Scientist: The target is the Stage 0 sporulation protein A homolog from Bacillota, possibly just one domain of it: MVKVLIADDQELIRESLKIILDSKPDIEVTDAVSDGLEVIRSVREKRPDIILLDIRMPRLDGVSCTKIIKEGYPDIKIIILTTFDDDEYVFNALKYGASGYLLKGISMDSLVEAINTVYQGQAMINPDIASKVSNFSQNWL

The starting design is a 63-residue minibinder: MRSEKAYELFKKFAEKIESKGPKDRDEFLLYGSWQMDDFVKDLDPEEKKEFIRLFKEYVRRRR

Predicted complex (target, then binder):
């Protein structure tokens, strides 16, 4: 049972993801929150295995959330979901320890695959974003 | 009327999402939720509520 926290400021996206993920037999949605400070509260209340994390949220953005969560809870895996690919946001989220970075608009099968892959300890990055990461990270490893 | 504006915009939106070929109700729901903000950004709050109501009803009826 993979425990997933959903964090997105758009109510319909939170509702949609919860319905879809609740339909999967091996996934449990622990909470669905609308801003970055709520992410931190929710993690303290019921620690997830994975956070699906929007970048652009009020009070505390997803990059800052990634940094804070990975500093306090290094075992929690973070998958960034966003409608926008910004090189600085992508770079900083991965620098702070995000395990996946996907554009909103991916298929349901791809989203579920990303959750399972990241839970198993692998990275899952959308191909379009992967080329951006590859360009900046060629000397990082 | 406002409901007519929301309804006409919703028809265009639904056609666009169906053109992506969602396999079932859940795929339609996800694809629609990804794109809804761009379609509704110019609607007033009452028109947005009606648009979202139409979307949820469409998803409920779709197989």
């Amino acid at each position: 049972m993979v425990k997933v926290l959903i964090a997105d400021d758009q109510e319909l996206i939170r509702e949609s993801l919860k319905i879809i993920l609740d339909s999967k037999p091996d996934i449990e949605v622990t909470d669905a929150v609308s801003d970055g400070l709520e992410v931190i509260r929710s993690v303290r209340e019921k620690r997830p295995d994975i956070i699906l994390l929007d970048i652009r949220m009020p009070r505390l953005d997803g990059v800052s959330c990634t940094k804070i969560i990975k500093e306090g809870y290094p075992d929690i895996k973070i998958i960034i979901l966003t409608t926008f690919d910004d090189d600085e946001y992508v770079f900083n989220a991965l620098k702070y320890g995000a395990s996946g970075y996907l554009l909103k608009g991916i298929s349901m099968d791809s989203l579920v695959e990303a959750i399972n892959t990241v839970y198993q300890g692998q990275a899952m990055i959308n191909p379009d974003i992967a080329s951006k990461v590859s360009n900046f990270s060629q000397n990082w490893l | 009327m406002r409901s007519e504006k929301a309804y006409e915009l919703f028809k265009k939106f639904a056609e666009k999402i169906e053109s992506k070929g969602p396999k079932d109700r859940d795929e339609f729901l996800l694809y629609g939720s990804w794109q809804m903000d761009d379609f509704v950004k110019d609607l007033d709050p009452e028109e947005k509520k009606e648009f979202i109501r139409l979307f949820k009803e469409y998803v409920r009826r779709r197989r």

Where do they meet?

Colleague: At a site made of target helices and loops. Binder helix 2 covers the hydrophobic Leu12, Ile13, Ile19, Ile20 and Met108 of the target and follows its loop from Lys104 to Ser107. Binder helix 3 reaches target Leu12 and Glu15. All structures and binding effects here are computed, and none is measured.

Scientist: Taking that design as the baseline, what do L30F and S33D do in helix 2?

Colleague: Together they are predicted to weaken binding. Binder Leu30 packs against target Ile20 and Met108, while Ser33 touches target Leu12 and Ile13 and hydrogen-bonds to Ser16. The variant has no reliable placement. Burying a charge at 33 may be costly, but the two effects can't be separated.

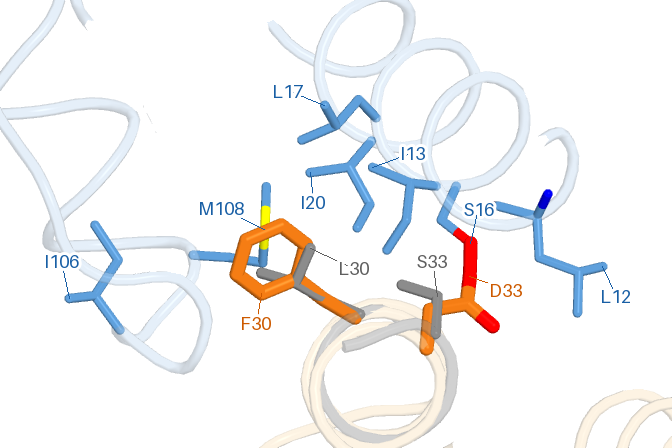
L30F and S33D near target Leu12, Ile13, Ser16, Ile20 and Met108, with old side chains gray, new ones orange and target residues blue. Only one of the repeated predictions is pictured each time, with dashes for its possible hydrogen bonds; the text follows the consensus of the predictions, so the two can differ.

Scientist: What about D24W, in the binder's loop?

Colleague: It ranks worse. Asp24 only grazes target Met108, and with tryptophan the binding position becomes uncertain. So marginal a contact doesn't explain the loss.

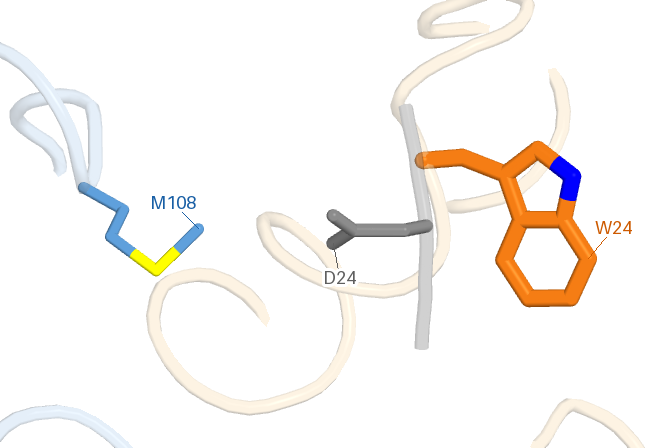
D24W beside target Met108, with the variant laid onto the baseline's pose.

Scientist: And L30Y?

Colleague: That is predicted to be harmless, with no real gain, so Leu30 stays. Tyrosine keeps target Ile20 and Met108, adds Ile106, Ser107 and Leu111, and hydrogen-bonds to the Ile106 backbone. However, binder Lys23 loses its salt bridge to target Asp109, and binder Tyr31 leaves target Ser107. Gains and losses may cancel.

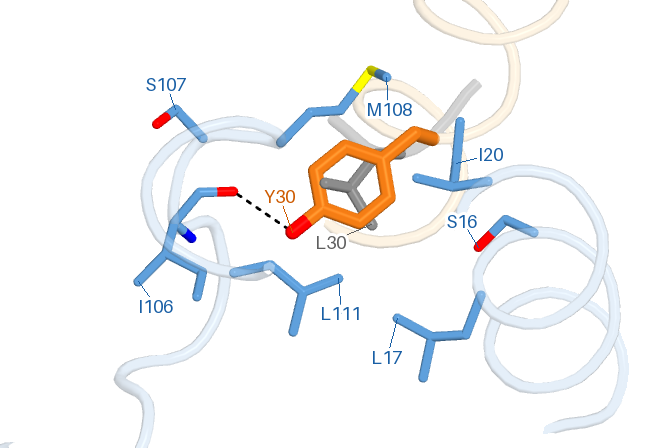
L30Y among target Ile20, Ile106, Ser107, Met108 and Leu111.

Scientist: How about D26S with L30A?

Colleague: Computed binding goes down. Both original helix 2 residues lie against target Ile20 and Met108. The new contacts are uncertain, but two smaller side chains probably leave that hydrophobic patch poorly covered.

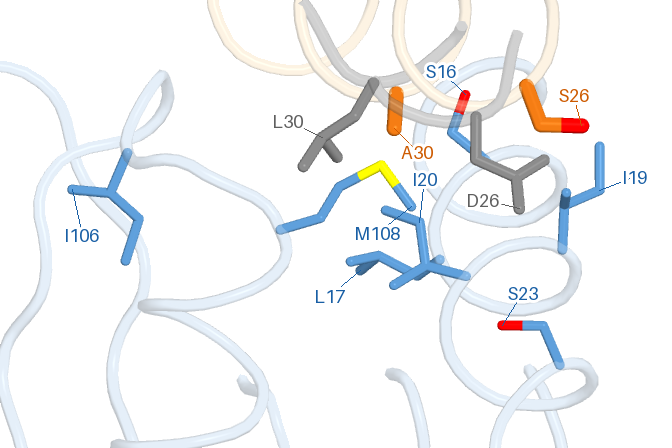
D26S and L30A near target Ile20 and Met108.

Scientist: What does D26L do?

Colleague: It is predicted to be helpful and joins the baseline. Leucine touches the same target residues as aspartate, Ile20 and Met108. The likely gain is chemical: a carboxylate gives up favorable contact with water beside nonpolar groups, whereas leucine benefits from burial.

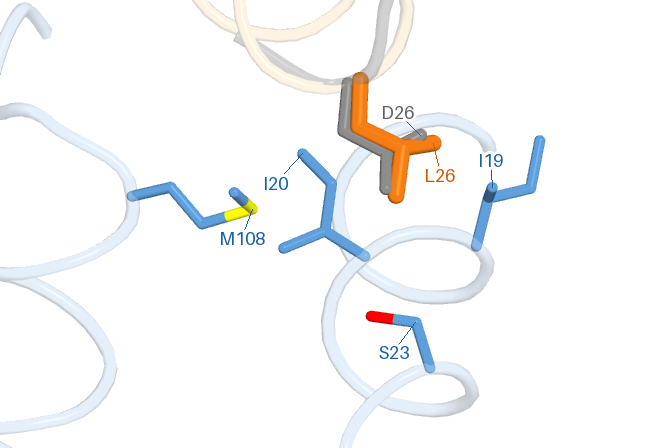
D26L beside target Ile19, Ile20, Ser23 and Met108.

Scientist: Next, D37G with F55Y?

Colleague: The variant ranks far worse. Binder Asp37 just brushes target Gln10, and Phe55 rests on target Leu12; afterwards, no clear pose emerges. Glycine could loosen helix 2, or the added hydroxyl could disturb helix 3's packing.

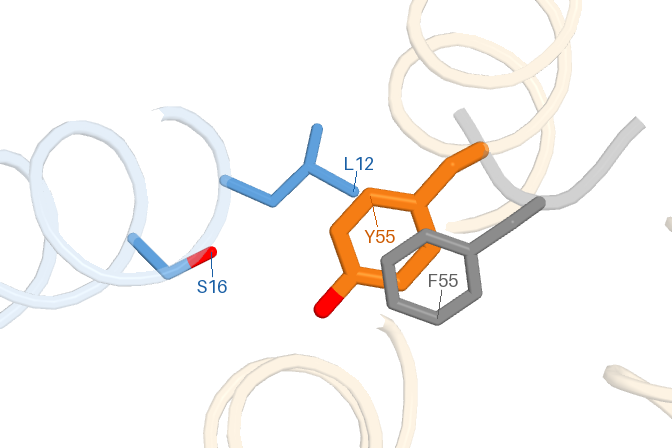
F55Y near target Leu12 and Ser16.

Scientist: And K56Y, in helix 3?

Colleague: On this baseline it is predicted to be very harmful. Lys56 forms a salt bridge with target Glu15, which neutral tyrosine can't reproduce. That loss may be why the variant finds no dependable position.

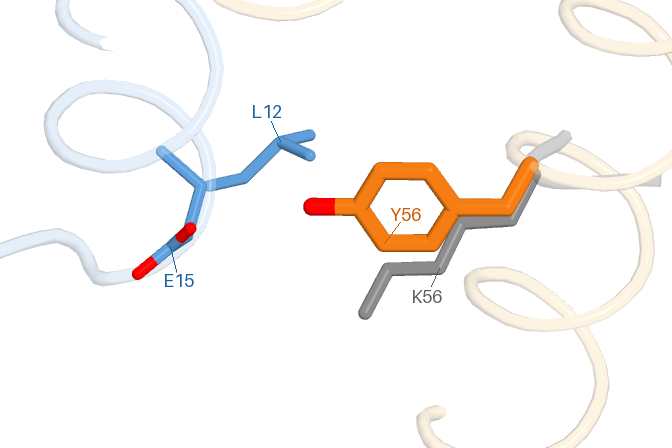
K56Y near target Leu12 and Glu15.

Scientist: What happens with E27D, in helix 2?

Colleague: Computed binding goes up, and the baseline takes Asp27. Glu27 puts its negative charge near target Asp109. The shorter aspartate instead hydrogen-bonds to the backbone of target Met108, apparently trading repulsion for a useful interaction without changing charge.

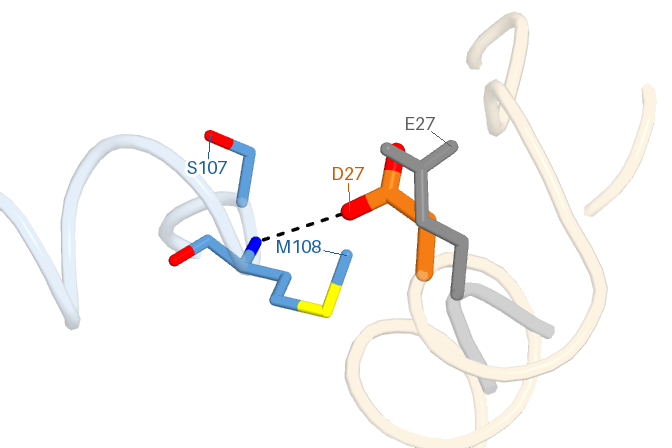
E27D beside target Ser107 and Met108.

Scientist: What about D37P with K56Y?

Colleague: They are predicted to weaken binding greatly. The bridge to target Glu15 goes, and proline, which can't donate a backbone hydrogen bond, may distort helix 2 near target Gln10. The modelled complex is too uncertain to say more.

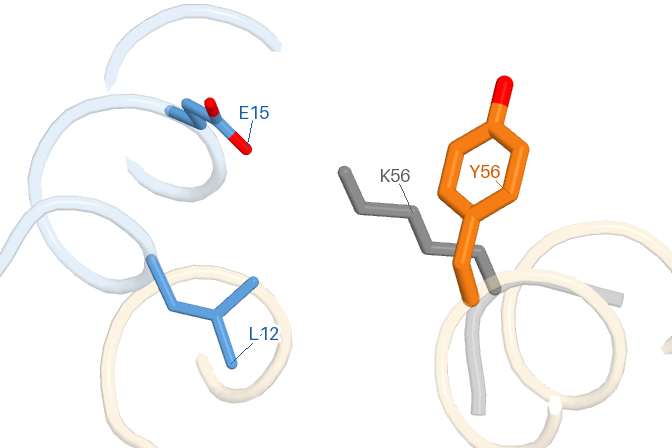
K56Y near target Leu12 and Glu15, with the variant laid onto the baseline's pose.

Scientist: And Y31Q, also in helix 2?

Colleague: It ranks worse. Tyr31 lies against target Ser107, whereas glutamine hydrogen-bonds to the backbone of target Gly105 and Ile106. Those bonds presumably don't repay the loss of the ring's packing and the cost of shedding water.

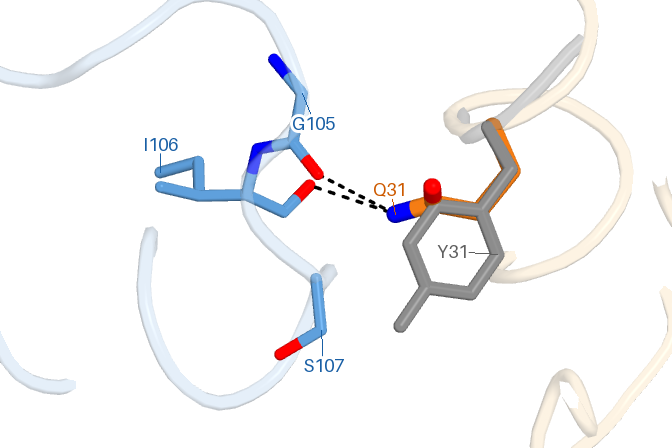
Y31Q beside target Gly105, Ile106 and Ser107.

Scientist: How does K56Y alone fare now that the baseline has Asp27?

Colleague: Computed binding drops. This time tyrosine has a defined place, packing against target Leu12 and hydrogen-bonding to Glu15. That seems a poor exchange for lysine's salt bridge.

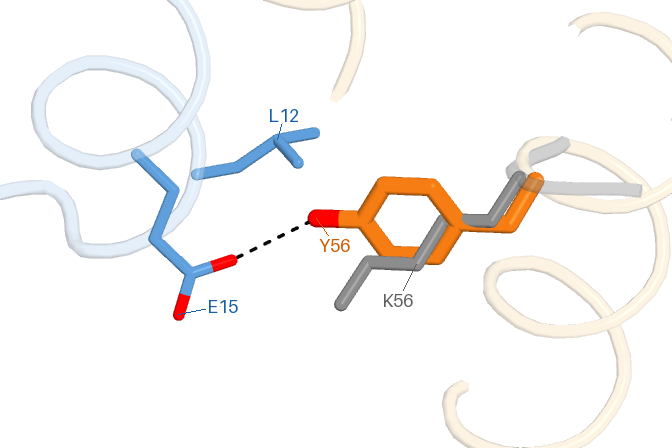
K56Y with target Leu12 and Glu15.

Scientist: What about D24E, L29F and K56R together?

Colleague: The trio is predicted to be very harmful, and its placement is unresolved. Both charges are preserved, at 24 near target Met108 and at 56 near target Glu15. Phenylalanine might crowd target Ser16 and Ile19, where binder Leu29 fits, but no single mutation can be blamed.

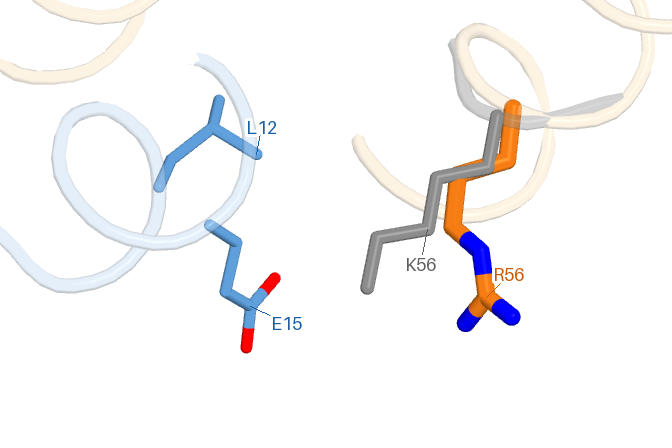
K56R near target Leu12 and Glu15, with the variant laid onto the baseline's pose.

Scientist: And D27W, L30Y and D37Y?

Colleague: Computed binding falls sharply, with no trustworthy pose. Tryptophan removes the aspartate that bonds to target Met108, and three new rings may overcrowd helix 2's binding face. L30Y alone is tolerated on the starting design, which hints at the other mutations or the combination.

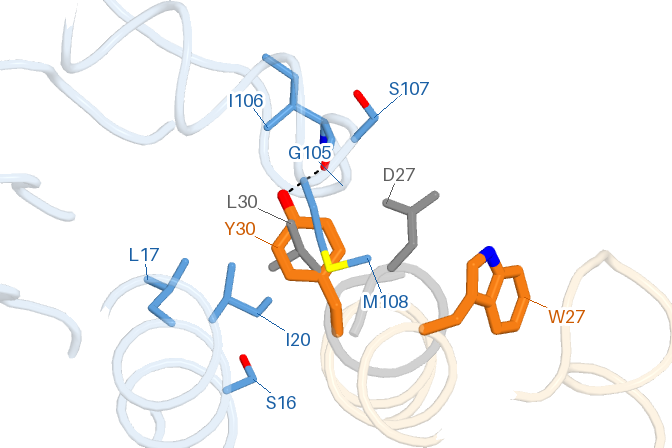
D27W and L30Y near target Ile20, Ile106, Ser107 and Met108.

Scientist: How do L29I and L30F do?

Colleague: They rank much worse. The two binder leucines cover target Ser16, Ile19, Ile20 and Met108, and their replacements yield no settled arrangement. Both are still hydrophobic, so shape may matter: isoleucine branches near the backbone, and phenylalanine is broad and rigid.

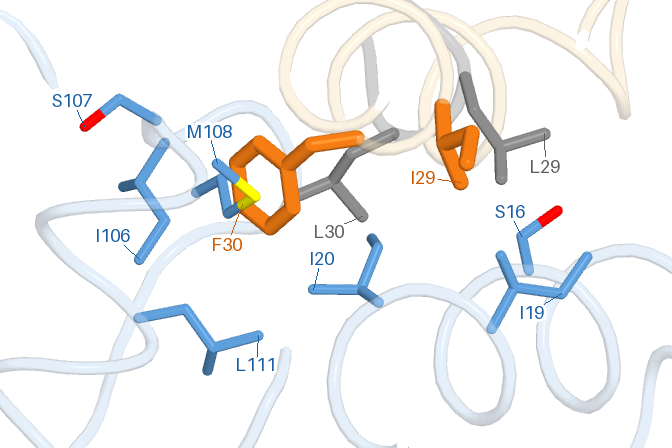
L29I and L30F near target Ser16, Ile19, Ile20 and Met108.

Scientist: What about M36F with D37E?

Colleague: This pair is predicted to strengthen binding and is carried forward. Phe36 packs against target Leu12, as methionine does, while the longer Glu37 makes fuller contact with target Gln10. Binder Tyr31 also gains target Gly105. Either the broader ring or the extra reach could be responsible.

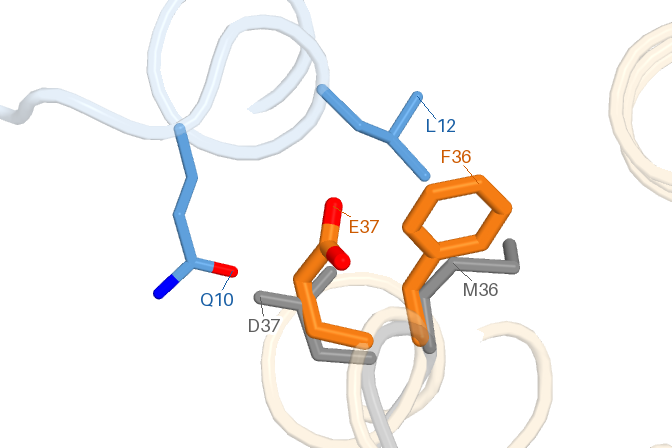
M36F and D37E beside target Gln10 and Leu12.

Scientist: Then S33A, E37P and K56Y?

Colleague: That variant ranks far worse. Ala33 loses serine's hydrogen bond to target Ser16 and scarcely reaches Leu12 or Ile13. Tyr56 only skims target Glu15. Pro37 still touches target Gln10, and binder Trp34 gains packing on target Ile106, but these seemingly can't offset the lost polar interactions and possible helix strain.

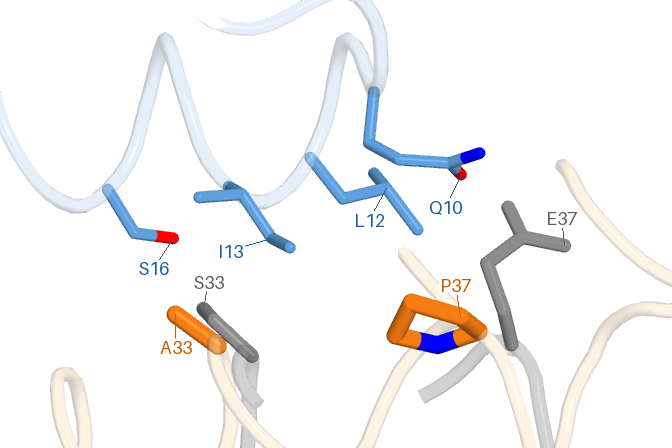
S33A and E37P near target Gln10, Leu12, Ile13 and Ser16.

Scientist: And S33A, I52K and K56Y?

Colleague: Computed binding goes up, making this the new baseline. Binder Ile52, in helix 3, has no steady target contact, but Lys52 forms salt bridges with target Glu11 and Glu15 and packs against Leu12. Tyr56 also packs against target Leu12 and hydrogen-bonds to Glu15. Ala33 keeps only target Ile13, and binder Leu29 gains target Ile20. Plausibly Lys52 takes over the charge pairing, making tyrosine affordable at 56. The previous variant shares S33A and K56Y but also has Pro37, so lysine's contribution isn't isolated.

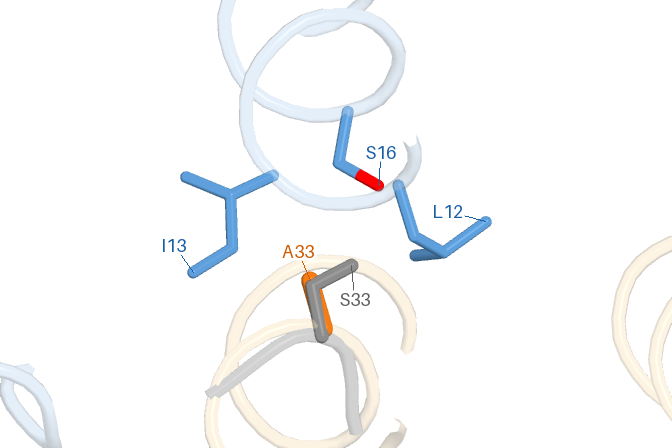
S33A beside target Leu12, Ile13 and Ser16.

Scientist: Which design is best overall?

Colleague: That one, carrying D26L, E27D, S33A, M36F, D37E, I52K and K56Y. It ranks far better than the start, with a confidently predicted interface: MRSEKAYELFKKFAEKIESKGPKDRLDFLLYGAWQFEDFVKDLDPEEKKEFKRLFYEYVRRRR

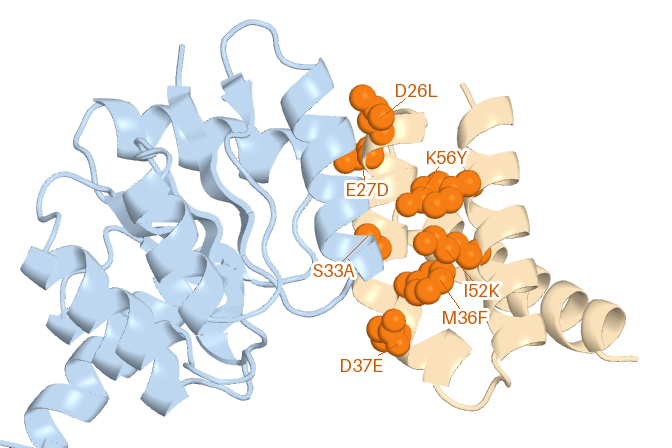
The final complex, with the target pale blue, the binder pale orange and side chains that differ from the start as orange spheres.

Scientist: So what does this target want from a binder?

Colleague: The predictions favor leucines at binder positions 26, 29 and 30 over target Ile19, Ile20 and Met108, though tyrosine is tolerated at 30. Along the target's 104–108 stretch, they favor a short aspartate at 27 and an aromatic at 31, alongside Trp34, which is never varied. The best design surrounds target Leu12 with rings at 36, 55 and 56, keeps 33 small and reaches target Gln10 with Glu37. Its Lys23 pairs with target Asp109, and Lys52 with target Glu11 and Glu15.

The predictions argue against leaving target Glu15 without a positive partner, placing acids against the hydrophobic patch or near target Asp109, and putting tryptophan at 24. Proline or glycine at 37 and phenylalanine at 29 or 30 also look risky, though they appear only in combinations.